Scientist: The target is a bacterial thioesterase domain-containing protein.

Target sequence: MSTDTPQTSHLSATAVTELIDASFPQIHASGRVMEIESVGHDIARVRMRLSEHNTRHGGTISGPAMFTVADFSIYVALIGRLGSAAIPSVTSNLNITFLTRPPARDVIAEARLVRVGRRLAYAEVALYSEGSSELIAHATGTYALVSSAPKA

Starting binder: MYYYKVELFDKKGKLLYKFKGFAENPFEFFKELEEDYEKYKKKYDPIIKMNKYSKDLVDEKGLN

Backbone model:
Amino acid sequence: MSTDTPQTSHLSATAVTELIDASFPQIHASGRVMEIESVGHDIARVRMRLSEHNTRHGGTISGPAMFTVADFSIYVALIGRLGSAAIPSVTSNLNITFLTRPPARDVIAEARLVRVGRRLAYAEVALYSEGSSELIAHATGTYALVSSAPKA
Amino acid sequence: MYYYKVELFDKKGKLLYKFKGFAENPFEFFKELEEDYEKYKKKYDPIIKMNKYSKDLVDEKGLN
Repeated sequence: MSTDTPQTSHLSATAVTELIDASFPQIHASGRVMEIESVGHDIARVRMRLSEHNTRHGGTISGPAMFTVADFSIYVALIGRLGSAAIPSVTSNLNITFLTRPPARDVIAEARLVRVGRRLAYAEVALYSEGSSELIAHATGTYALVSSAPKA
Repeated sequence: MYYYKVELFDKKGKLLYKFKGFAENPFEFFKELEEDYEKYKKKYDPIIKMNKYSKDLVDEKGLN
């Protein structure tokens, strides 16, 4: 759902998708697995579609795949909030807790920017399986915002 | 390249398994621990925490 209200500005999901695709043209070499569904001022919703790459032989979504979509969803939120200036942002740290077994279904990651400062952003991600409101994982992370501040 | 750590805890909060090391991405990291991870996951249904840390990238770029 778009949160396109007059009191805050942010890039649309389409605009963020276009920026990311332009900046990382190899990101979809194996197909578009991660879709940006919505972007708000401090929030982003990303769908990671079920695929062979992200599924374990036991029919569950792999831990590494869930880690990846959590990391990506914060990046999406940052680009939504800050525009192309956020493209060089990097993960300083990311912690994920896997709470329940993730069935072989799409994963929904909802990232929320808790604080965006000058040099760092702090965010959290709630992860859900498609069709369920039960958390399958929760993440927190800090991202380094690359500054264009003058070198002394 | 990032530093990764994974920790598995039982329902009482006891640490059952820990593994850490450098890797290019979480998939490469997980290859080293996959057999143990699956065994503990199946047997204990643990709480699992995984961490990623950048090296000094923040200091290299974020202050200047």

All structures and binding outcomes here are computed predictions, with nothing measured experimentally.

The first step is Y4→S/F30→M in the binder, where Y4 rests against target F67 and F30 against target P64. True or false: the variant binds less tightly than the starting design, our baseline.

Colleague: True, it is predicted to bind less tightly, and its position on the target becomes uncertain. Losing aromatic rings may weaken this hydrophobic contact, but the changes can't be separated here.

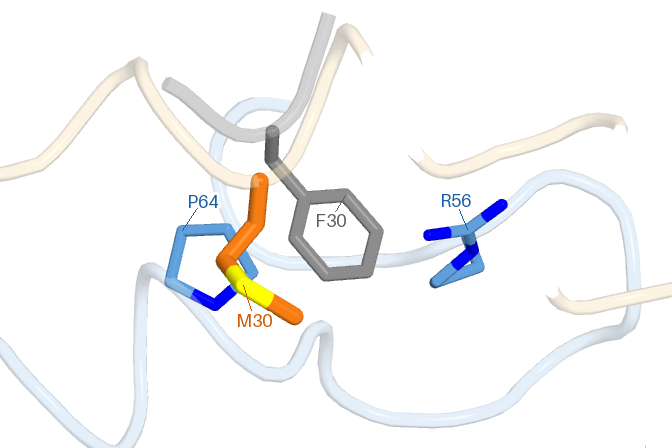
F30→M near target R56 and P64, overlaid on the earlier pose, with the old side chain gray, the new one orange and target residues blue. The close-ups each come from a single predicted structure, whose polar contacts are dashed; only those that persist from model to model count as bonds in the text.

Scientist: Binder L63 has no stable contact with the target. Is L63→W a poorer binder than the baseline?

Colleague: No, the prediction is an equivalent binder. Tryptophan finds no lasting partner either, so its bulk seems to add nothing. L63 stays.

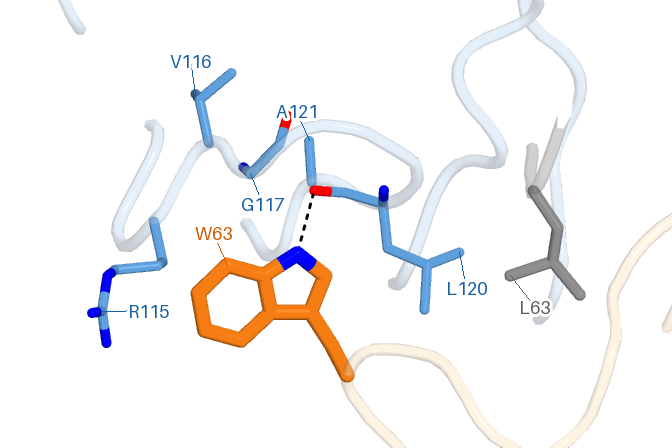
L63→W near target R115, V116 and L120, with the old binder overlaid on the new pose.

Scientist: Binder I48, in the third strand, packs against target F98 and hydrogen-bonds to it backbone to backbone. Does I48→V improve, impair or maintain binding?

Colleague: It likely maintains it, by the prediction. Valine keeps both interactions, probably because it is also a branched hydrophobic residue suited to strands. We keep I48.

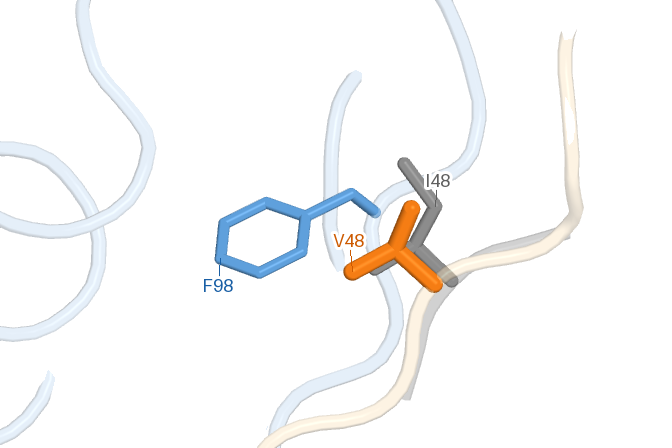
I48→V beside target F98.

Scientist: Its neighbor I47 only grazes target T97. Would I47→L help or hurt?

Colleague: Neither, really, in the model. Leucine sits more fully against T97, apparently to little effect, and is not adopted.

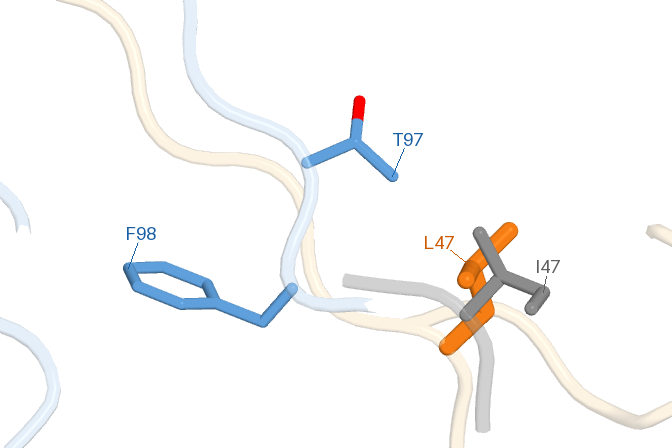
I47→L beside target T97 and F98.

Scientist: Binder D36, in the second helix, has no regular target partner. M50, in the third strand, touches target F67 and pairs with the backbone of I96. Is D36→F/M50→F likely to hurt?

Colleague: Yes, predicted binding is weaker, with no reliable placement of the binder. A rigid ring may fit poorly where flexible methionine sits, though D36→F could also be responsible.

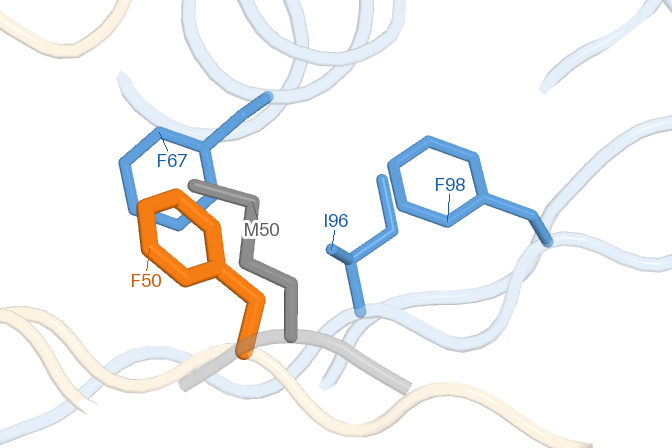
M50→F among target F67, I96 and F98.

Scientist: Now I48→N/M50→F, replacing the binder residues that pair with target F98 and I96. True or false: this binds less tightly than the baseline.

Colleague: True, as predicted, and the docking is again uncertain. M50→F recurs, which makes it a suspect, but polar asparagine may also be a poor partner for F98.

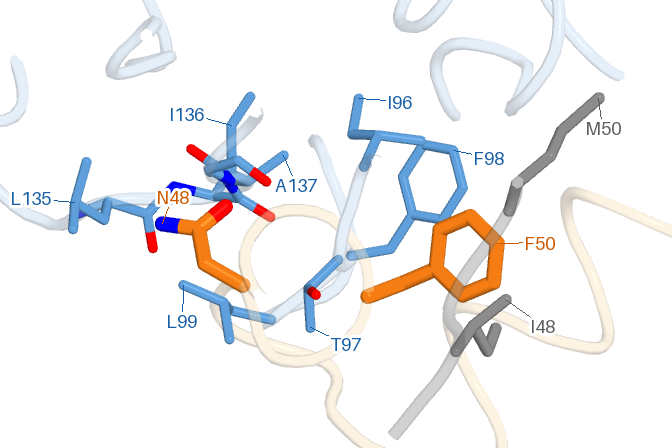
I48→N/M50→F near target I96, T97 and F98, overlaid on the earlier pose.

Scientist: Binder N51, on the same strand, leans on target N95 and hydrogen-bonds to it. Is N51→S a poorer binder?

Colleague: No, it is predicted to be a better one, and becomes the baseline. Serine keeps the hydrogen bond without the packing. Perhaps a smaller polar side chain fits the paired strands more easily.

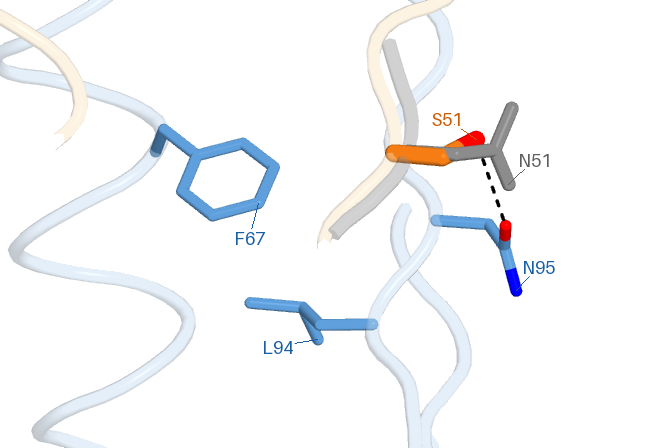
N51→S near target F67, L94 and N95.

Scientist: Binder K52 touches target F67 and T91, pairs with the L94 backbone and forms a salt bridge with D71. Binder S54, just past the strand, lies against target S92 and bonds to its backbone. What do you estimate for K52→M/S54→N?

Colleague: Predicted binding improves, and both changes carry forward. M52 gives up the salt bridge but keeps the other contacts, while N54 adds a hydrogen bond to the T91 backbone. Binder M50 now reaches the I96 and F98 side chains, although S51 loses its bond to N95. Methionine may suit the surroundings of F67 better than a charge does, but either change could supply the gain.

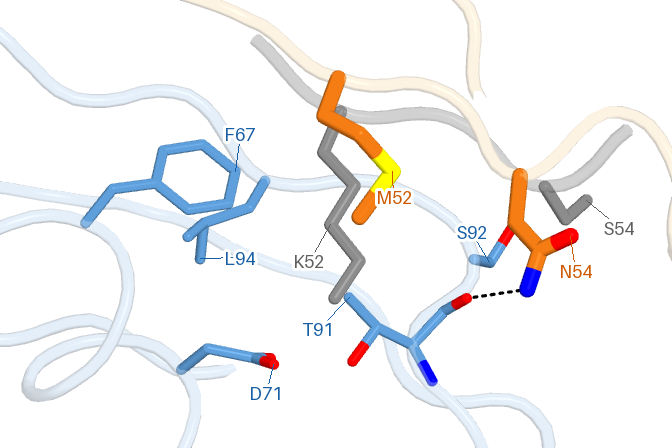
K52→M/S54→N among target F67, D71, T91, S92 and L94.

Scientist: Binder K41, in the second helix, lies near the similarly charged target R56 and R101, with a backbone hydrogen bond to the latter. Binder E60, in the tail, has no persistent contact. Would K41→R/E60→L help or hurt?

Colleague: Help, according to the prediction, so this is the new baseline. R41 packs against R101, L60 stays free of the target, and binder S51 regains its bond to N95. Arginines can stack despite their charge, which might contribute, but neither change is isolated.

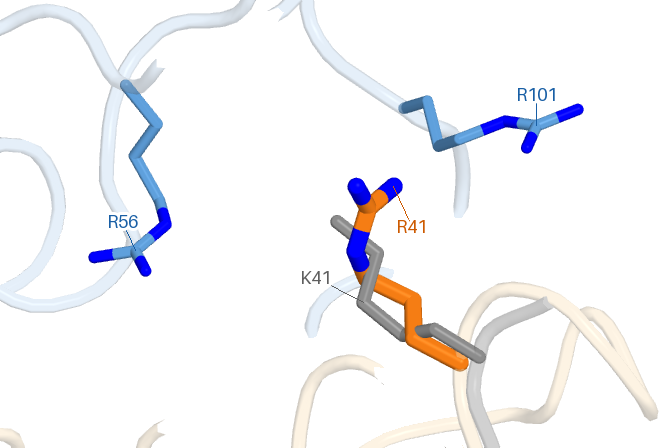
K41→R near target R56 and R101.

Scientist: Binder P26, in the first helix, nestles against target P64 and F67, and L57 in the tail touches target S92. Is P26→L/L57→Q likely to hurt?

Colleague: Yes, predicted binding falls sharply. L26 keeps proline's partners and Q57 touches V90 and S92, but binder Y4 loses F67 and binder F27 loses A65. The larger leucine may push that surface away, though the glutamine could matter too.

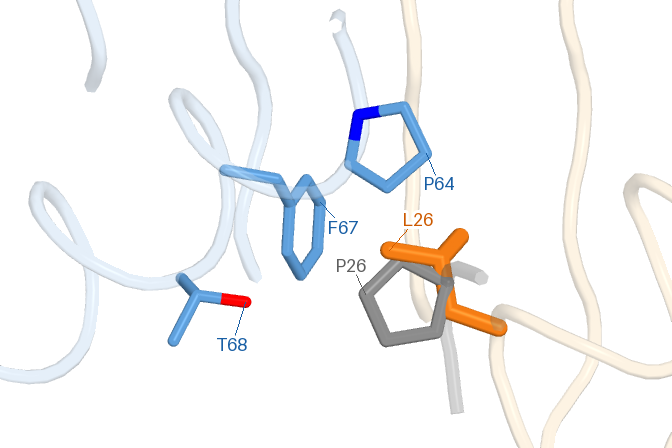
P26→L beside target P64, F67 and T68.

Scientist: Binder E34, in a loop, makes a salt bridge with target R56, and M50 sits among target F67, I96 and F98. True or false: E34→H/M50→D binds less tightly.

Colleague: True, far less tightly in the prediction, and no trustworthy pose emerges. Burying aspartate's charge among hydrophobic residues is the likeliest cause, although histidine's share is unknown.

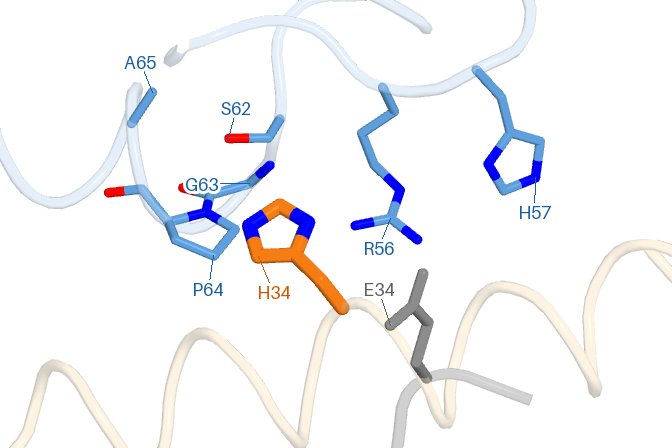
E34→H near target R56, H57 and P64, overlaid on the earlier pose.

Scientist: Binder F30 covers target P64, and binder Y53 lies against target N93. Is F30→L/Y53→T a poorer binder?

Colleague: Yes, it is modelled as poorer. L30 still touches P64 and T53 hydrogen-bonds to N93, but binder M50 loses its packing on I96 and E34 leaves R56. The smaller side chains may cover the target less well.

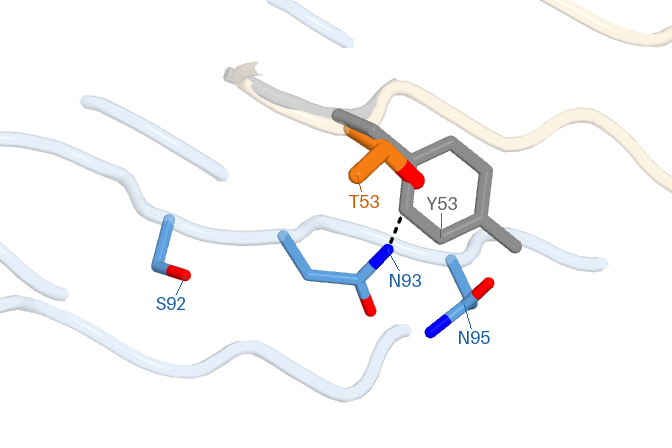
Y53→T near target S92, N93 and N95.

Scientist: Take F30→M alone, again replacing the ring over target P64. Does it improve, impair or maintain binding?

Colleague: Predicted binding holds about level, and F30 stays. Methionine still touches P64, so a ring seems dispensable here. That points toward Y4→S as the trouble in the first step, though the baseline has since changed.

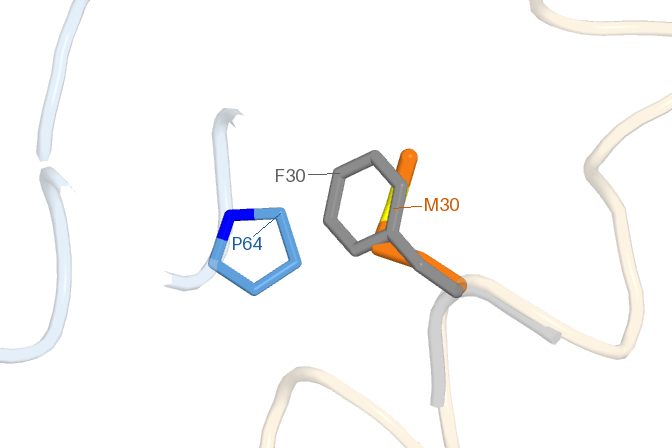
F30→M beside target P64.

Scientist: Binder D45, in a loop, just brushes target R101. Would D45→E help or hurt?

Colleague: Neither, in the prediction. The longer acid also makes only glancing contact, so the extra reach appears to buy nothing. D45 remains.

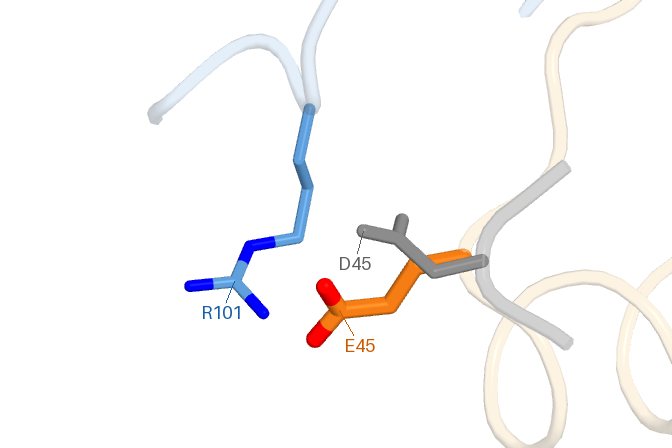
D45→E near target R101.

Scientist: On this baseline, binder I48 still pairs with and packs against target F98. Is I48→V likely to hurt now?

Colleague: No, the modelled interaction stays about the same. Valine again preserves both contacts, suggesting that isoleucine's extra carbon matters little. The baseline stands.

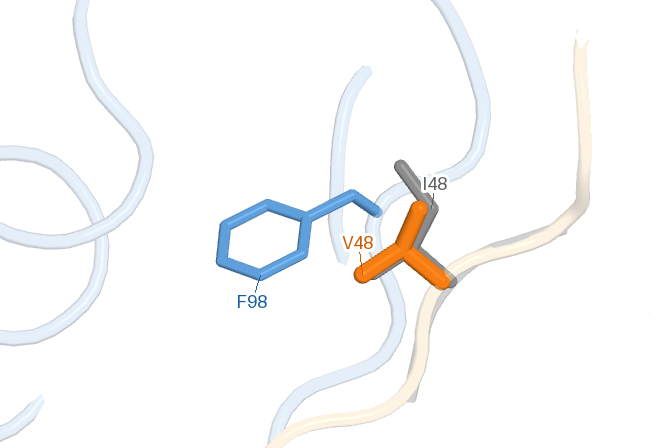
I48→V against target F98.

Scientist: Binder E34 and E38, the latter in the second helix, both lie against target R56 and form salt bridges with it. True or false: E34→M/E38→F binds less tightly.

Colleague: False; predicted binding is roughly equal. M34 has no lasting contact, F38 only skims R56, and binder F30 picks up target G63. The salt bridges may be worth little, as is common where water competes. Neither change is kept.

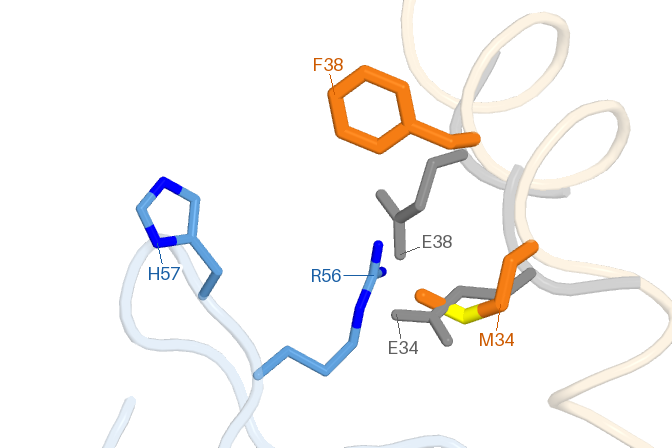
E34→M/E38→F near target R56 and H57.

Scientist: E38→K reverses the charge of that binder residue paired with target R56. Is it a poorer binder?

Colleague: No, it is computed to be equivalent, and E38 stays. The lysine doesn't engage the target, so it presumably avoids much of the repulsion.

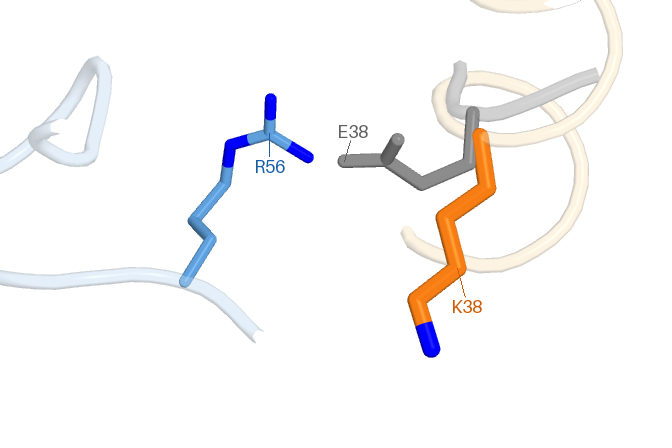
E38→K near target R56.

Scientist: And E34→N, which replaces the other binder acid bridging to target R56? Does it improve, impair or maintain binding?

Colleague: It improves predicted binding and joins the baseline. N34 has no stable target contact, but binder R41 now packs against R56 and binder I47 against L99. The interface may settle differently, though the contacts don't clearly explain the gain.

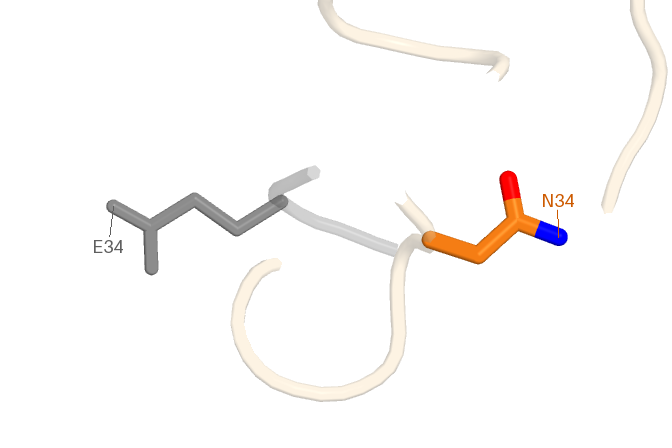
E34→N, with the old binder overlaid on the new pose and no target residue close enough to show.

Scientist: So binder I47 touches target L99, and binder L57 touches target S92. Would I47→E/L57→M help or hurt?

Colleague: Hurt, and by a large predicted margin. E47 contacts T97 instead of L99, M57 reaches A144 as well as S92, and binder R41 loses its packing on R56. Replacing a hydrophobic contact with a charge is a plausible cause, but L57→M may contribute.

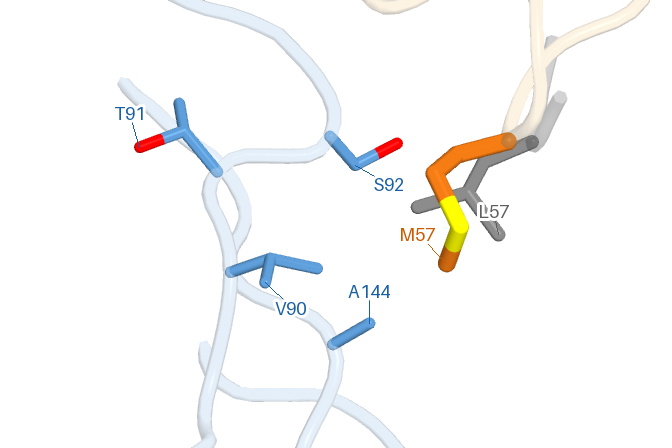
L57→M near target V90, S92 and A144.

Scientist: Which design is best overall?

Colleague: The baseline carrying E34→N/K41→R/N51→S/K52→M/S54→N/E60→L. It is predicted to bind far better than the start, with a confidently modelled interface.

Final binder: MYYYKVELFDKKGKLLYKFKGFAENPFEFFKELNEDYEKYRKKYDPIIKMSMYNKDLVDLKGLN

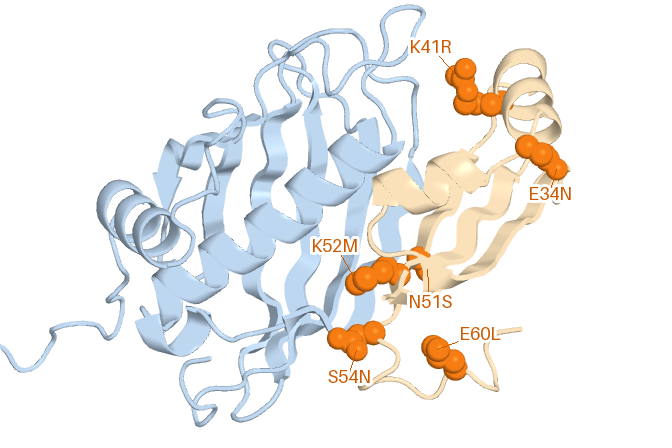
The final complex, with the target pale blue, the binder pale orange and side chains that differ from the start as orange spheres.

Scientist: What does this target want from a binder?

Colleague: The predictions favor a strand laid along the target's own, with binder positions 48, 50, 52 and 54 bonding to the backbones of target F98, I96, L94 and S92. They favor isoleucine or valine at 48, methionine at 50 and a small polar serine at 51, facing target N95. Methionine at 52 with asparagine at 54 is favored as a pair, as is arginine at 41 with leucine at 60.

Binder Y4, P26, F27 and position 30 cover the hydrophobic patch of target P64, A65 and F67, and position 30 accepts phenylalanine or methionine. Salt bridges to target R56 look optional, and neutral asparagine is preferred at 34.

The predictions argue against a charge at 47 or 50, a ring at 50, a polar residue at 48, smaller side chains at 4 or 53, and replacing P26 or L57. Those warnings all come from paired changes, so each remains tentative.